A binder to this site on 50S ribosomal protein L18 from Caesalpinioideae faces a mixed surface, where greasy side chains lie among histidines and positive charges. It must cover the former without stranding the latter away from water or a bonding partner. All structures and binding effects described here were computed, not measured.

Target: MGEKRYLLRLFISAKHITANVMDESSCRIVATASTVEHAIKDAFDAKASASAIGEVLAMRLKSEGLGSGVHIDATREIQNKELHSCPKAWAILNAMRNRGFRIVLPHHNSNSYSS

Starting antibody Fv, numbered sequentially along each chain: VH: QVQLVQSGAEVKKPGSSVKVSCKASGYTFTDHFIHWVRQAPGQGLEWIGWIDPGDGDTEYNEKFKGKATITADESTNTAYMELSSLRSEDTAVYYCARNGDKPSFDYWGQGTLVTVSS VL: DIQMTQSPSTLSASVGDRVTITCRSSQSNSDSDVGKYIEWYQQKPGKAPKLLIYKLSTLQSGVPARFSGSGSGTEFTLTISSLQPDDFATYYCFQFSLQGMTFGQGTKVEVK

Structure prediction before any mutation:
């Protein structure tokens, strides 16, 4: 069996944010957090925010046994959805990093940038 | 055509507050975040924070937490930034800027000079 | 907590010159260089900044082809292939990453 990979999925719209982490090998979602959840609205001053989604997602990942030092791969999600200029995406990622997760992101690609 | 029009220059005394407005037109206001950026006299640009006008979500540069408060009013297509407990160091031009689809700041307001003097 | 340092701070040039402005990011506590996206802005006295380049090398619509951006790792450049009278201005690099959003301190391009 290869190394376990956990993939971040981000669904950011004008009204809602949903984020989940998927175990790539099993294609199963390990944890989800969404602004449609009443528990999240209640916990964060009834104002759902991108940082709150990241915090909740991180706490749910820990309750599933994924802790400090685990890598969460956001590379393809950021690239494929062009989220590099999306402030809410970065707020979610930063909240998870502050909870001890290692966030894997797109790296510089000089061929991409020079063309 | 996208346009951001800011409120006029302000002269304030230390310890007071100021609220700068940024009225957007030419696009759907809730489709793009609004950033605030300051520029002290003779200095460079400094990012303050952003707001999502659709739900009021914000994020601030740590330096400006407790100093700046960013809000938006969907009914008037206007973003606001309030600066509290003004000091002479807060003298600057304050810009609003729209978050583009791909770039961070595609359209800018004309800037608002805030002067803090005794 | 990333910083962007531009060089030179001031550049004297003549119309027709090739001008290169460098922007260098500070080292982070991470081994990873991911997530950085470089933009370049032009600002003239008394005016708002104007976007020139985003995603390192993509020209914004309406920006002349004499402007180009490149770079990798921690070092990024804005090049003006043949300086025109309209290009005397201050130029800022900008990046965002997990450590936030940061402008460089600016490079003033002036006559001579």
């Amino acid at each position: 069996m290869g190394e376990k990979r956990y993939l971040l999925r981000l669904f950011i719209s004008a009204k809602h944010i949903t984020a989940n982490v998927m175990d790539e090998s099993s294609c199963r979602i390990v944890a989800t957090a969404s602004t449609v959840e009443h528990a999240i609205k209640d916990a964060f001053d009834a104002k759902a925010s991108a940082s709150a989604i990241g915090e909740v997602l991180a706490m749910r990942l820990k309750s599933e046994g994924l802790g400090s030092g685990v890598h969460i791969d956001a590379t393809r999600e950021i690239q494929n959805k062009e989220l590099h200029s999306c402030p809410k995406a970065w707020a979610i990622l930063n909240a998870m990093r502050n909870r001890g997760f290692r966030i894997v992101l797109p790296h510089h690609n000089s061929n991409s940038y020079s063309s | 055509q996208v346009q951001l029009v800011q409120s006029g220059a302000e002269v304030k005394k230390p310890g007071s507050s100021v609220k700068v407005s940024c009225k957007a037109s030419g696009y759907t206001f809730t489709d793009h975040f609004i950033h605030w950026v300051r520029q002290a006299p003779g200095q460079g640009l400094e990012w303050i924070g952003w707001i999502d006008p659709g739900d009021g979500d914000t994020e601030y540069n740590e330096k400006f937490k407790g100093k700046a408060t960013i809000t938006a009013d969907e009914s008037t297509n206007t973003a606001y930034m309030e600066l509290s407990s003004l000091r002479s160091e807060d003298t600057a031009v304050y810009y609003c800027a729209r978050n583009g689809d791909k770039p961070s700041f595609d359209y800018w307001g004309q800037g608002t000079l805030v002067t803090v003097s005794s | 907590d990333i910083q962007m340092t531009q060089s030179p701070s001031t550049l004297s040039a003549s119309v027709g010159d090739r001008v290169t402005i460098t922007c260098r990011s500070s080292q982070s506590n991470s081994d990873s260089d991911v997530g950085k996206y470089i933009e370049w802005y032009q600002q003239k006295p008394g005016k708002a900044p104007k976007l020139l380049i985003y995603k390192l090398s993509t020209l914004q619509s309406g920006v002349p082809a004499r402007f180009s951006g490149s770079g990798s790792g921690t070092e990024f450049t804005l090049t003006i292939s043949s300086l025109q009278p309209d290009d005397f201005a201050t130029y800022y690099c900008f990046q965002f990453s997990l450590q936030g959003m940061t402008f460089g301190q600016g490079t003033k391009v002036e006559v001579k």

The first variant combined heavy-chain Phe33Trp/Trp50Ile/Asp55Gln. Both original rings rested against target Pro87 and Lys88, and Asp55 formed a salt bridge to that lysine. The variant was predicted to bind less tightly than the starting design. No reliable pose emerged, possibly because the lysine's aromatic cover was reshaped just as a countercharge disappeared.

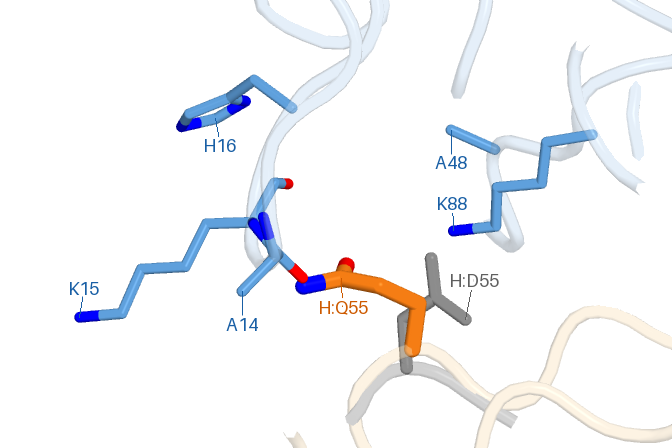
Heavy-chain Asp55Gln near target Lys88, overlaid on the earlier pose, with the old side chain gray, the new one orange and target residues blue. The close-ups each come from a single predicted structure, whose polar contacts are dashed; the text follows the consensus of the predictions, so the two can differ.

Heavy-chain Asp57Met came with light-chain Phe96Tyr/Leu98Pro. Asp57 touched target Ser49 and Lys88 and hydrogen-bonded to the Ala50 backbone; Phe96 met target His84, Ser85 and Trp90, and Leu98 met Trp90, Leu93, Arg97 and Leu105. Carrying these, the binder was impaired in predicted binding. Its placement was uncertain; methionine is a poor hydrogen-bond acceptor, and proline may have distorted the loop.

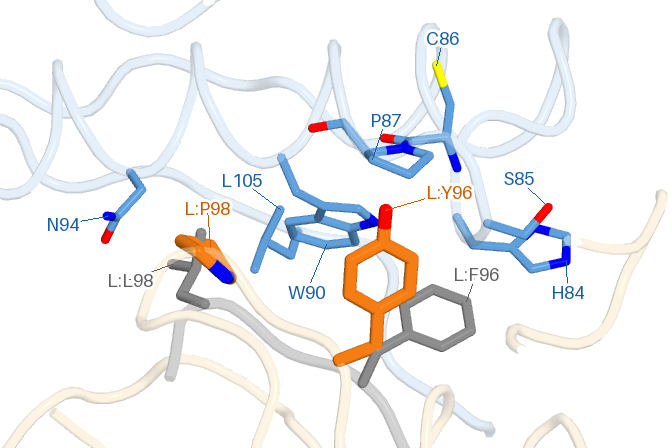
Light-chain Leu98Pro/Phe96Tyr with target His84, Trp90 and Leu105.

Heavy-chain Gly54Ser/Ser104Leu accompanied light-chain Asp33Asn. Only Asp33 had a steady contact, with target His108. The target was predicted to find this a far tighter partner, and all three were kept. Ser54 grazed target Ala14, Leu104 lay against Ser85, and Asn33 brushed Ile103, while some other contacts with Ser85 and Pro87 vanished. Extra nonpolar coverage may have helped, but these modest changes hardly explain the gain.

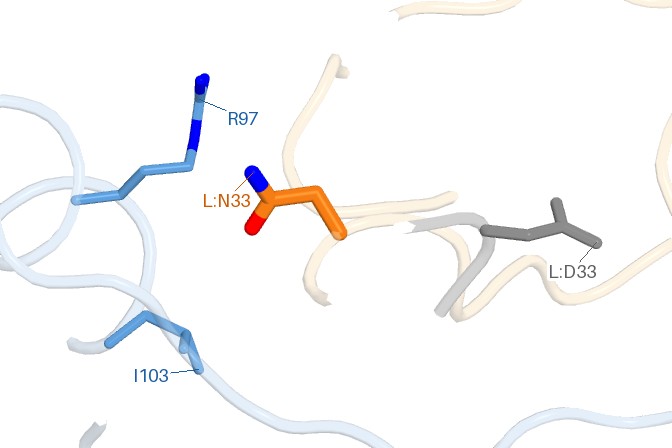
Light-chain Asp33Asn near target Arg97 and Ile103, with the old binder overlaid on the new pose.

Heavy-chain Asp57Gln/Leu104Thr and light-chain Ser32His altered the partners of target Ala50 and Ser85, plus a serine with no steady contact. This variant was expected to bind far less tightly than the best design so far. It had no dependable pose, perhaps reflecting the loss of aspartate's short reach and charge, or leucine's bulk.

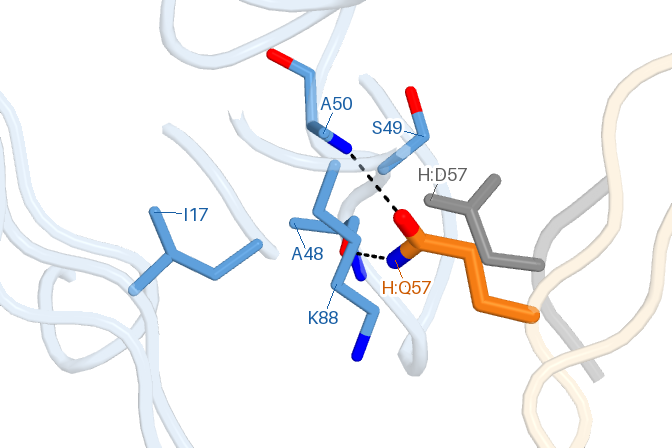
Heavy-chain Asp57Gln with target Ser49, Ala50 and Lys88.

Heavy-chain Ser54Gly joined light-chain Leu56Thr/Phe96Tyr, at positions touching target Ala14, Asn109, and His84 and Trp90, respectively. The computed verdict was neutral, and the set was not retained. Gly54 lost its contact, Thr56 skimmed target His108, and light-chain Lys36 gained a backbone hydrogen bond to that histidine. Tyr96 kept both neighbours, suggesting that either ring fitted.

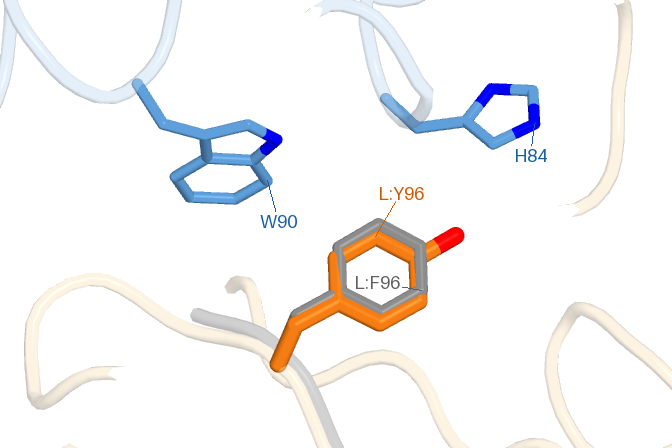
Light-chain Phe96Tyr with target His84 and Trp90.

Heavy-chain Asp101Glu was paired with light-chain Phe96Tyr/Leu98Ser. Asp101 bonded through its backbone to target Ser85, Phe96 lay as before, and Leu98 now spanned target Trp90, Leu93, Asn94, Arg97, Ile103 and Leu105. The variant was modelled to bind about as tightly as the best design so far, which stayed. Glu101 and Tyr96 preserved their contacts, but Ser98 kept only Leu93 and a backbone hydrogen bond to Asn94. Gains elsewhere, including a salt bridge from light-chain Asp31 to target Arg97, may have compensated.

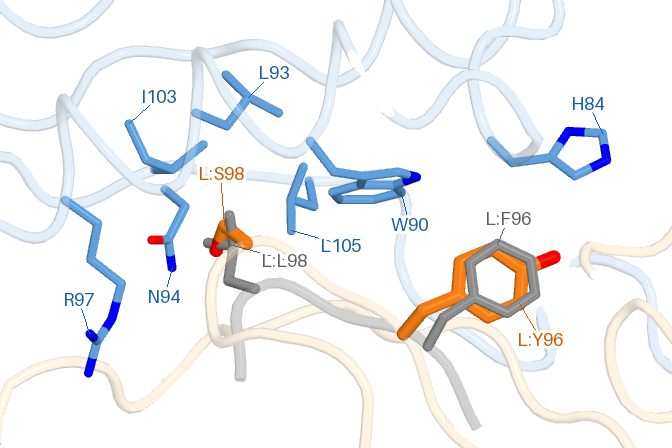
Light-chain Leu98Ser/Phe96Tyr with target His84, Trp90, Leu93 and Asn94.

Heavy-chain Asp57Ser came with light-chain Asn33Lys/Tyr37Asp. Besides the partners of target Ala50 and Ile103, this replaced a tyrosine lying against target His84, Trp90 and His108. Predicted binding was severely impaired. No trustworthy pose was found; putting a charge among those rings could have been costly, as could shortening heavy-chain Asp57.

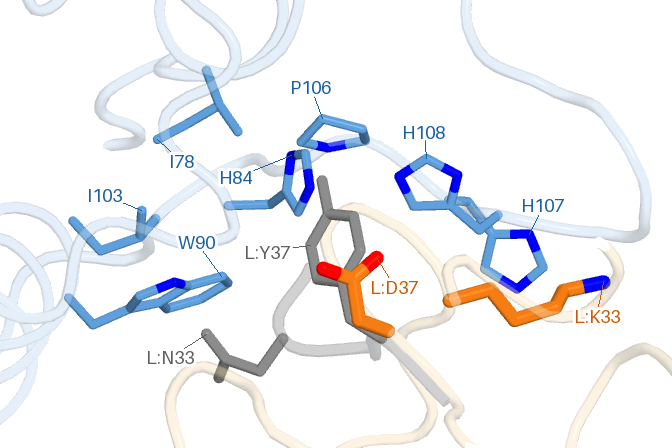
Light-chain Tyr37Asp/Asn33Lys near target His84, Trp90 and Ile103, overlaid on the earlier pose.

Heavy-chain Trp50Met/Asp57Ser changed two neighbours of target Lys88, while light-chain Ser97Phe enlarged a residue grazing target Trp90. The target was predicted to find this a much looser partner. The model could not place it with confidence. Every replacement of heavy-chain Asp57 had now shared that fate, suggesting it mattered, though it was never changed alone.

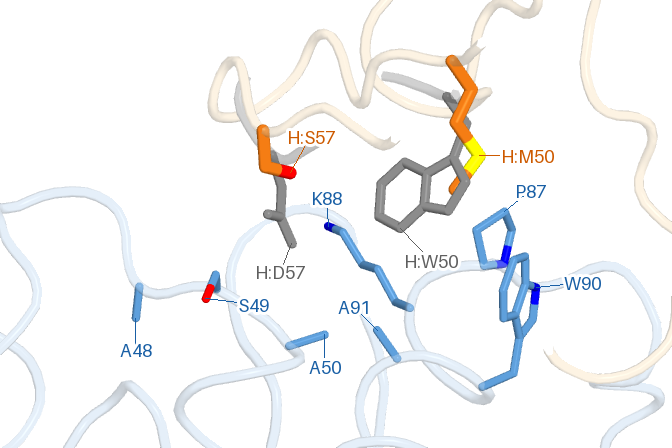
Heavy-chain Trp50Met/Asp57Ser with target Ala50, Pro87 and Lys88.

Heavy-chain Glu59Ala/Pro103Met accompanied light-chain Leu98Ile. Glu59 had skimmed target Pro87 and Ala91, Pro103 had skimmed Ser85, and Leu98 covered the patch around Leu93. This variant was expected to bind more tightly, and became the best design so far. Ala59 had no steady contact, Met103 still skimmed Ser85, and Ile98 covered the same patch without the backbone hydrogen bond to Arg97. Light-chain Ser72 and Gln99 gained contacts with target Asn109 and Arg97, respectively, but no clear cause stood out.

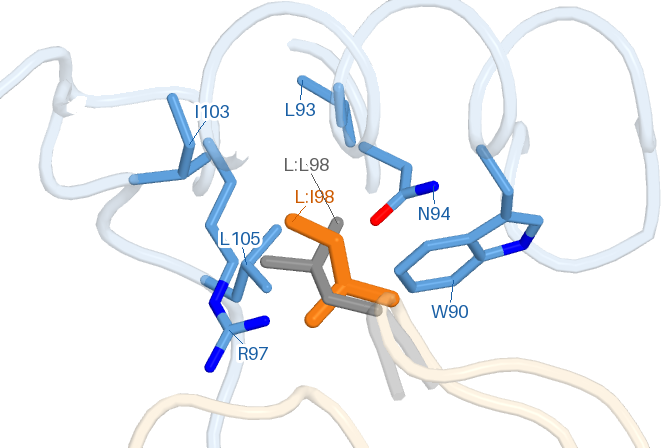
Light-chain Leu98Ile with target Trp90, Leu93, Arg97 and Leu105.

Light-chain Ser32Gln/Gly35Phe/Lys55Gln replaced a serine without steady contacts, a glycine grazing target Trp90, Leu105 and Pro106, and a lysine against target His84. The computed verdict was destabilizing. Gln32 brushed target Arg102, Gln55 hydrogen-bonded to His84, and Phe35 lay along Pro106, His107 and His108. However, light-chain Tyr37 lost its hydrogen bond and packing with target His108, so the new ring may have displaced a better interaction.

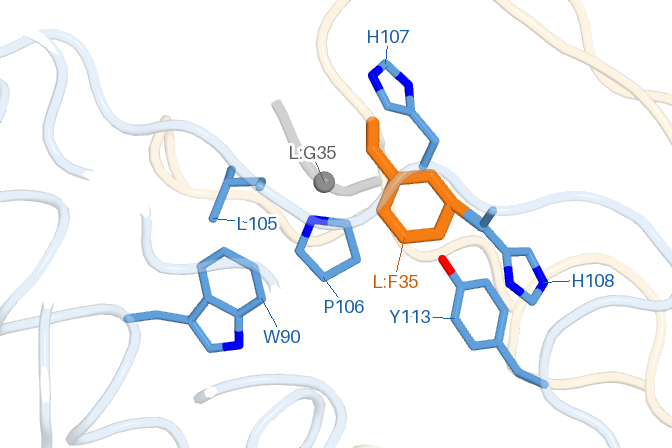
Light-chain Gly35Phe with target Pro106, His107 and His108.

Light-chain Lys36Leu/Ile98Leu/Gln99Phe changed a residue with no steady contact, the one covering the target's Leu93 patch, and one against target Arg97. The variant was predicted to bind more tightly and was carried forward. All three positions kept their contact patterns, but the pose shifted. Light-chain Asn29 and Ser32 formed backbone-to-backbone hydrogen bonds with target His108 and Leu105, respectively. These, and perhaps phenylalanine's ring against arginine, apparently outweighed losing the salt bridge from heavy-chain Lys102 to target Glu82 and light-chain Tyr37's hold on His108.

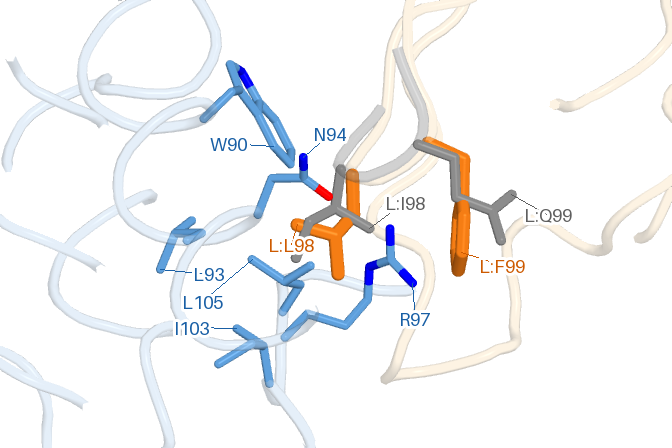
Light-chain Ile98Leu/Gln99Phe with target Trp90, Leu93 and Arg97.

Light-chain Asn33His/Gly35Pro/Phe99Tyr replaced an asparagine now hydrogen-bonded to target Arg102 and the Ile103 backbone, the glycine near target Leu105, and the ring against Arg97. With these, predicted binding was greatly impaired. The pose moved: His33 only grazed target His107, Pro35 met Leu105, and Tyr99 had no steady contact. Both new backbone bonds disappeared, plausibly because the loop could no longer hold its shape.

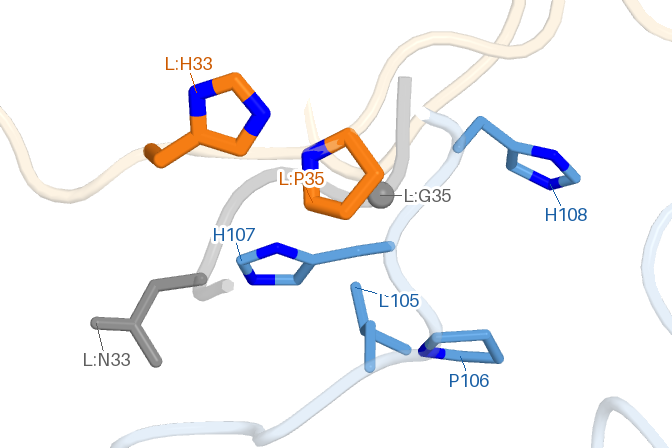
Light-chain Asn33His/Gly35Pro near target Leu105 and His107, with the old binder overlaid on the new pose.

Heavy-chain Leu104Thr joined light-chain Gly35Leu/Tyr37Lys. Leu104 had brushed target His84, Ser85 and Pro87, Gly35 lay near Leu105, and Tyr37 rested against His84 and Trp90. The target was predicted to find this a far looser partner. No reliable pose emerged; crowding at the glycine or loss of the aromatic ring could have been responsible.

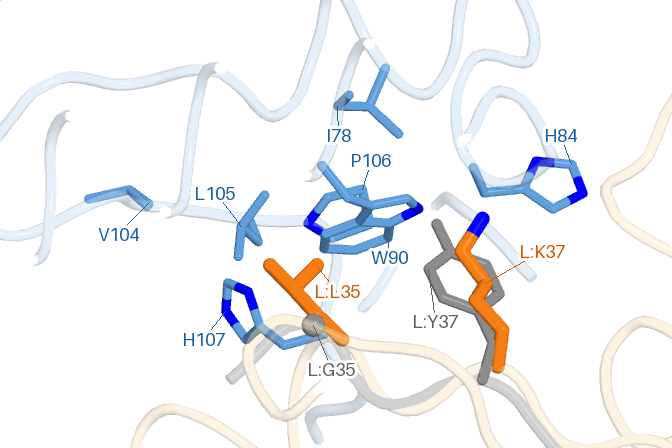
Light-chain Tyr37Lys/Gly35Leu near target His84, Trp90 and Leu105, overlaid on the earlier pose.

Light-chain Asn33Gly/Val34Ile/Tyr37Glu changed the hydrogen-bonding asparagine, a valine grazing target Trp90 and Leu105, and the same tyrosine. This variant was expected to bind much less tightly. Ile34 matched valine's contacts, but Gly33 lost the hydrogen bonds. Glu37 bonded to target His108 and left His84 and Trp90, probably a poor exchange for aromatic packing.

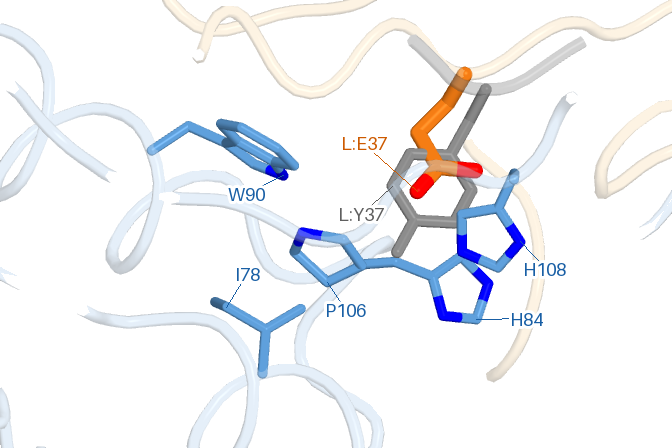
Light-chain Tyr37Glu with target His84, Trp90 and His108.

The overall best design carried heavy-chain Gly54Ser/Glu59Ala/Pro103Met/Ser104Leu and light-chain Asp33Asn/Lys36Leu/Gln99Phe. It had a confidently modelled interface and was predicted to bind far more tightly than the start.

Final sequence: VH: QVQLVQSGAEVKKPGSSVKVSCKASGYTFTDHFIHWVRQAPGQGLEWIGWIDPSDGDTAYNEKFKGKATITADESTNTAYMELSSLRSEDTAVYYCARNGDKMLFDYWGQGTLVTVSS VL: DIQMTQSPSTLSASVGDRVTITCRSSQSNSDSNVGLYIEWYQQKPGKAPKLLIYKLSTLQSGVPARFSGSGSGTEFTLTISSLQPDDFATYYCFQFSLFGMTFGQGTKVEVK

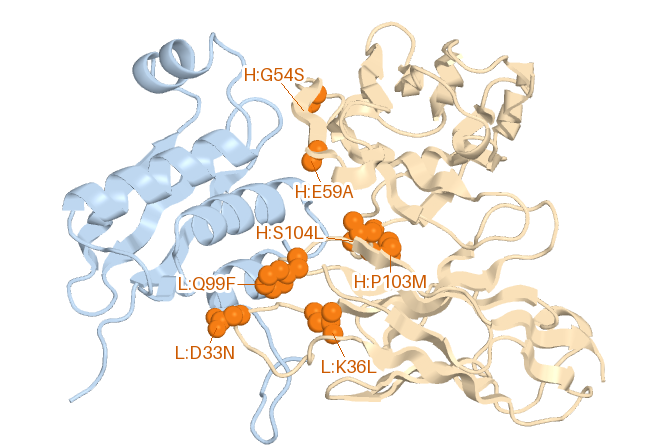
The final complex, with the target pale blue, the binder pale orange and side chains differing from the start as orange spheres.

Because substitutions came in groups, individual preferences remained inferences. Around target Pro87 and Lys88, the predictions favored aromatic heavy-chain Phe33 and Trp50 alongside acidic Asp52, Asp55 and Asp57, the last also bonding to the target's Ala50 backbone. Heavy-chain Asn99, Asp101 and Lys102 supplied hydrogen bonds at target His84 and Ser85. Target His84 and Trp90 suited light-chain Tyr37 and either phenylalanine or tyrosine at light-chain 96. The target's Leu93 patch accepted leucine or isoleucine at light-chain 98, with Phe99 against target Arg97. Along target Arg102 to His108, the predictions favored light-chain Asn33 and backbone pairing through Asn29 and Ser32. They disfavored sets that replaced heavy-chain Trp50, Asp57 or Leu104, enlarged light-chain Gly35, exchanged light-chain Asn33, or put a charge in place of light-chain Tyr37.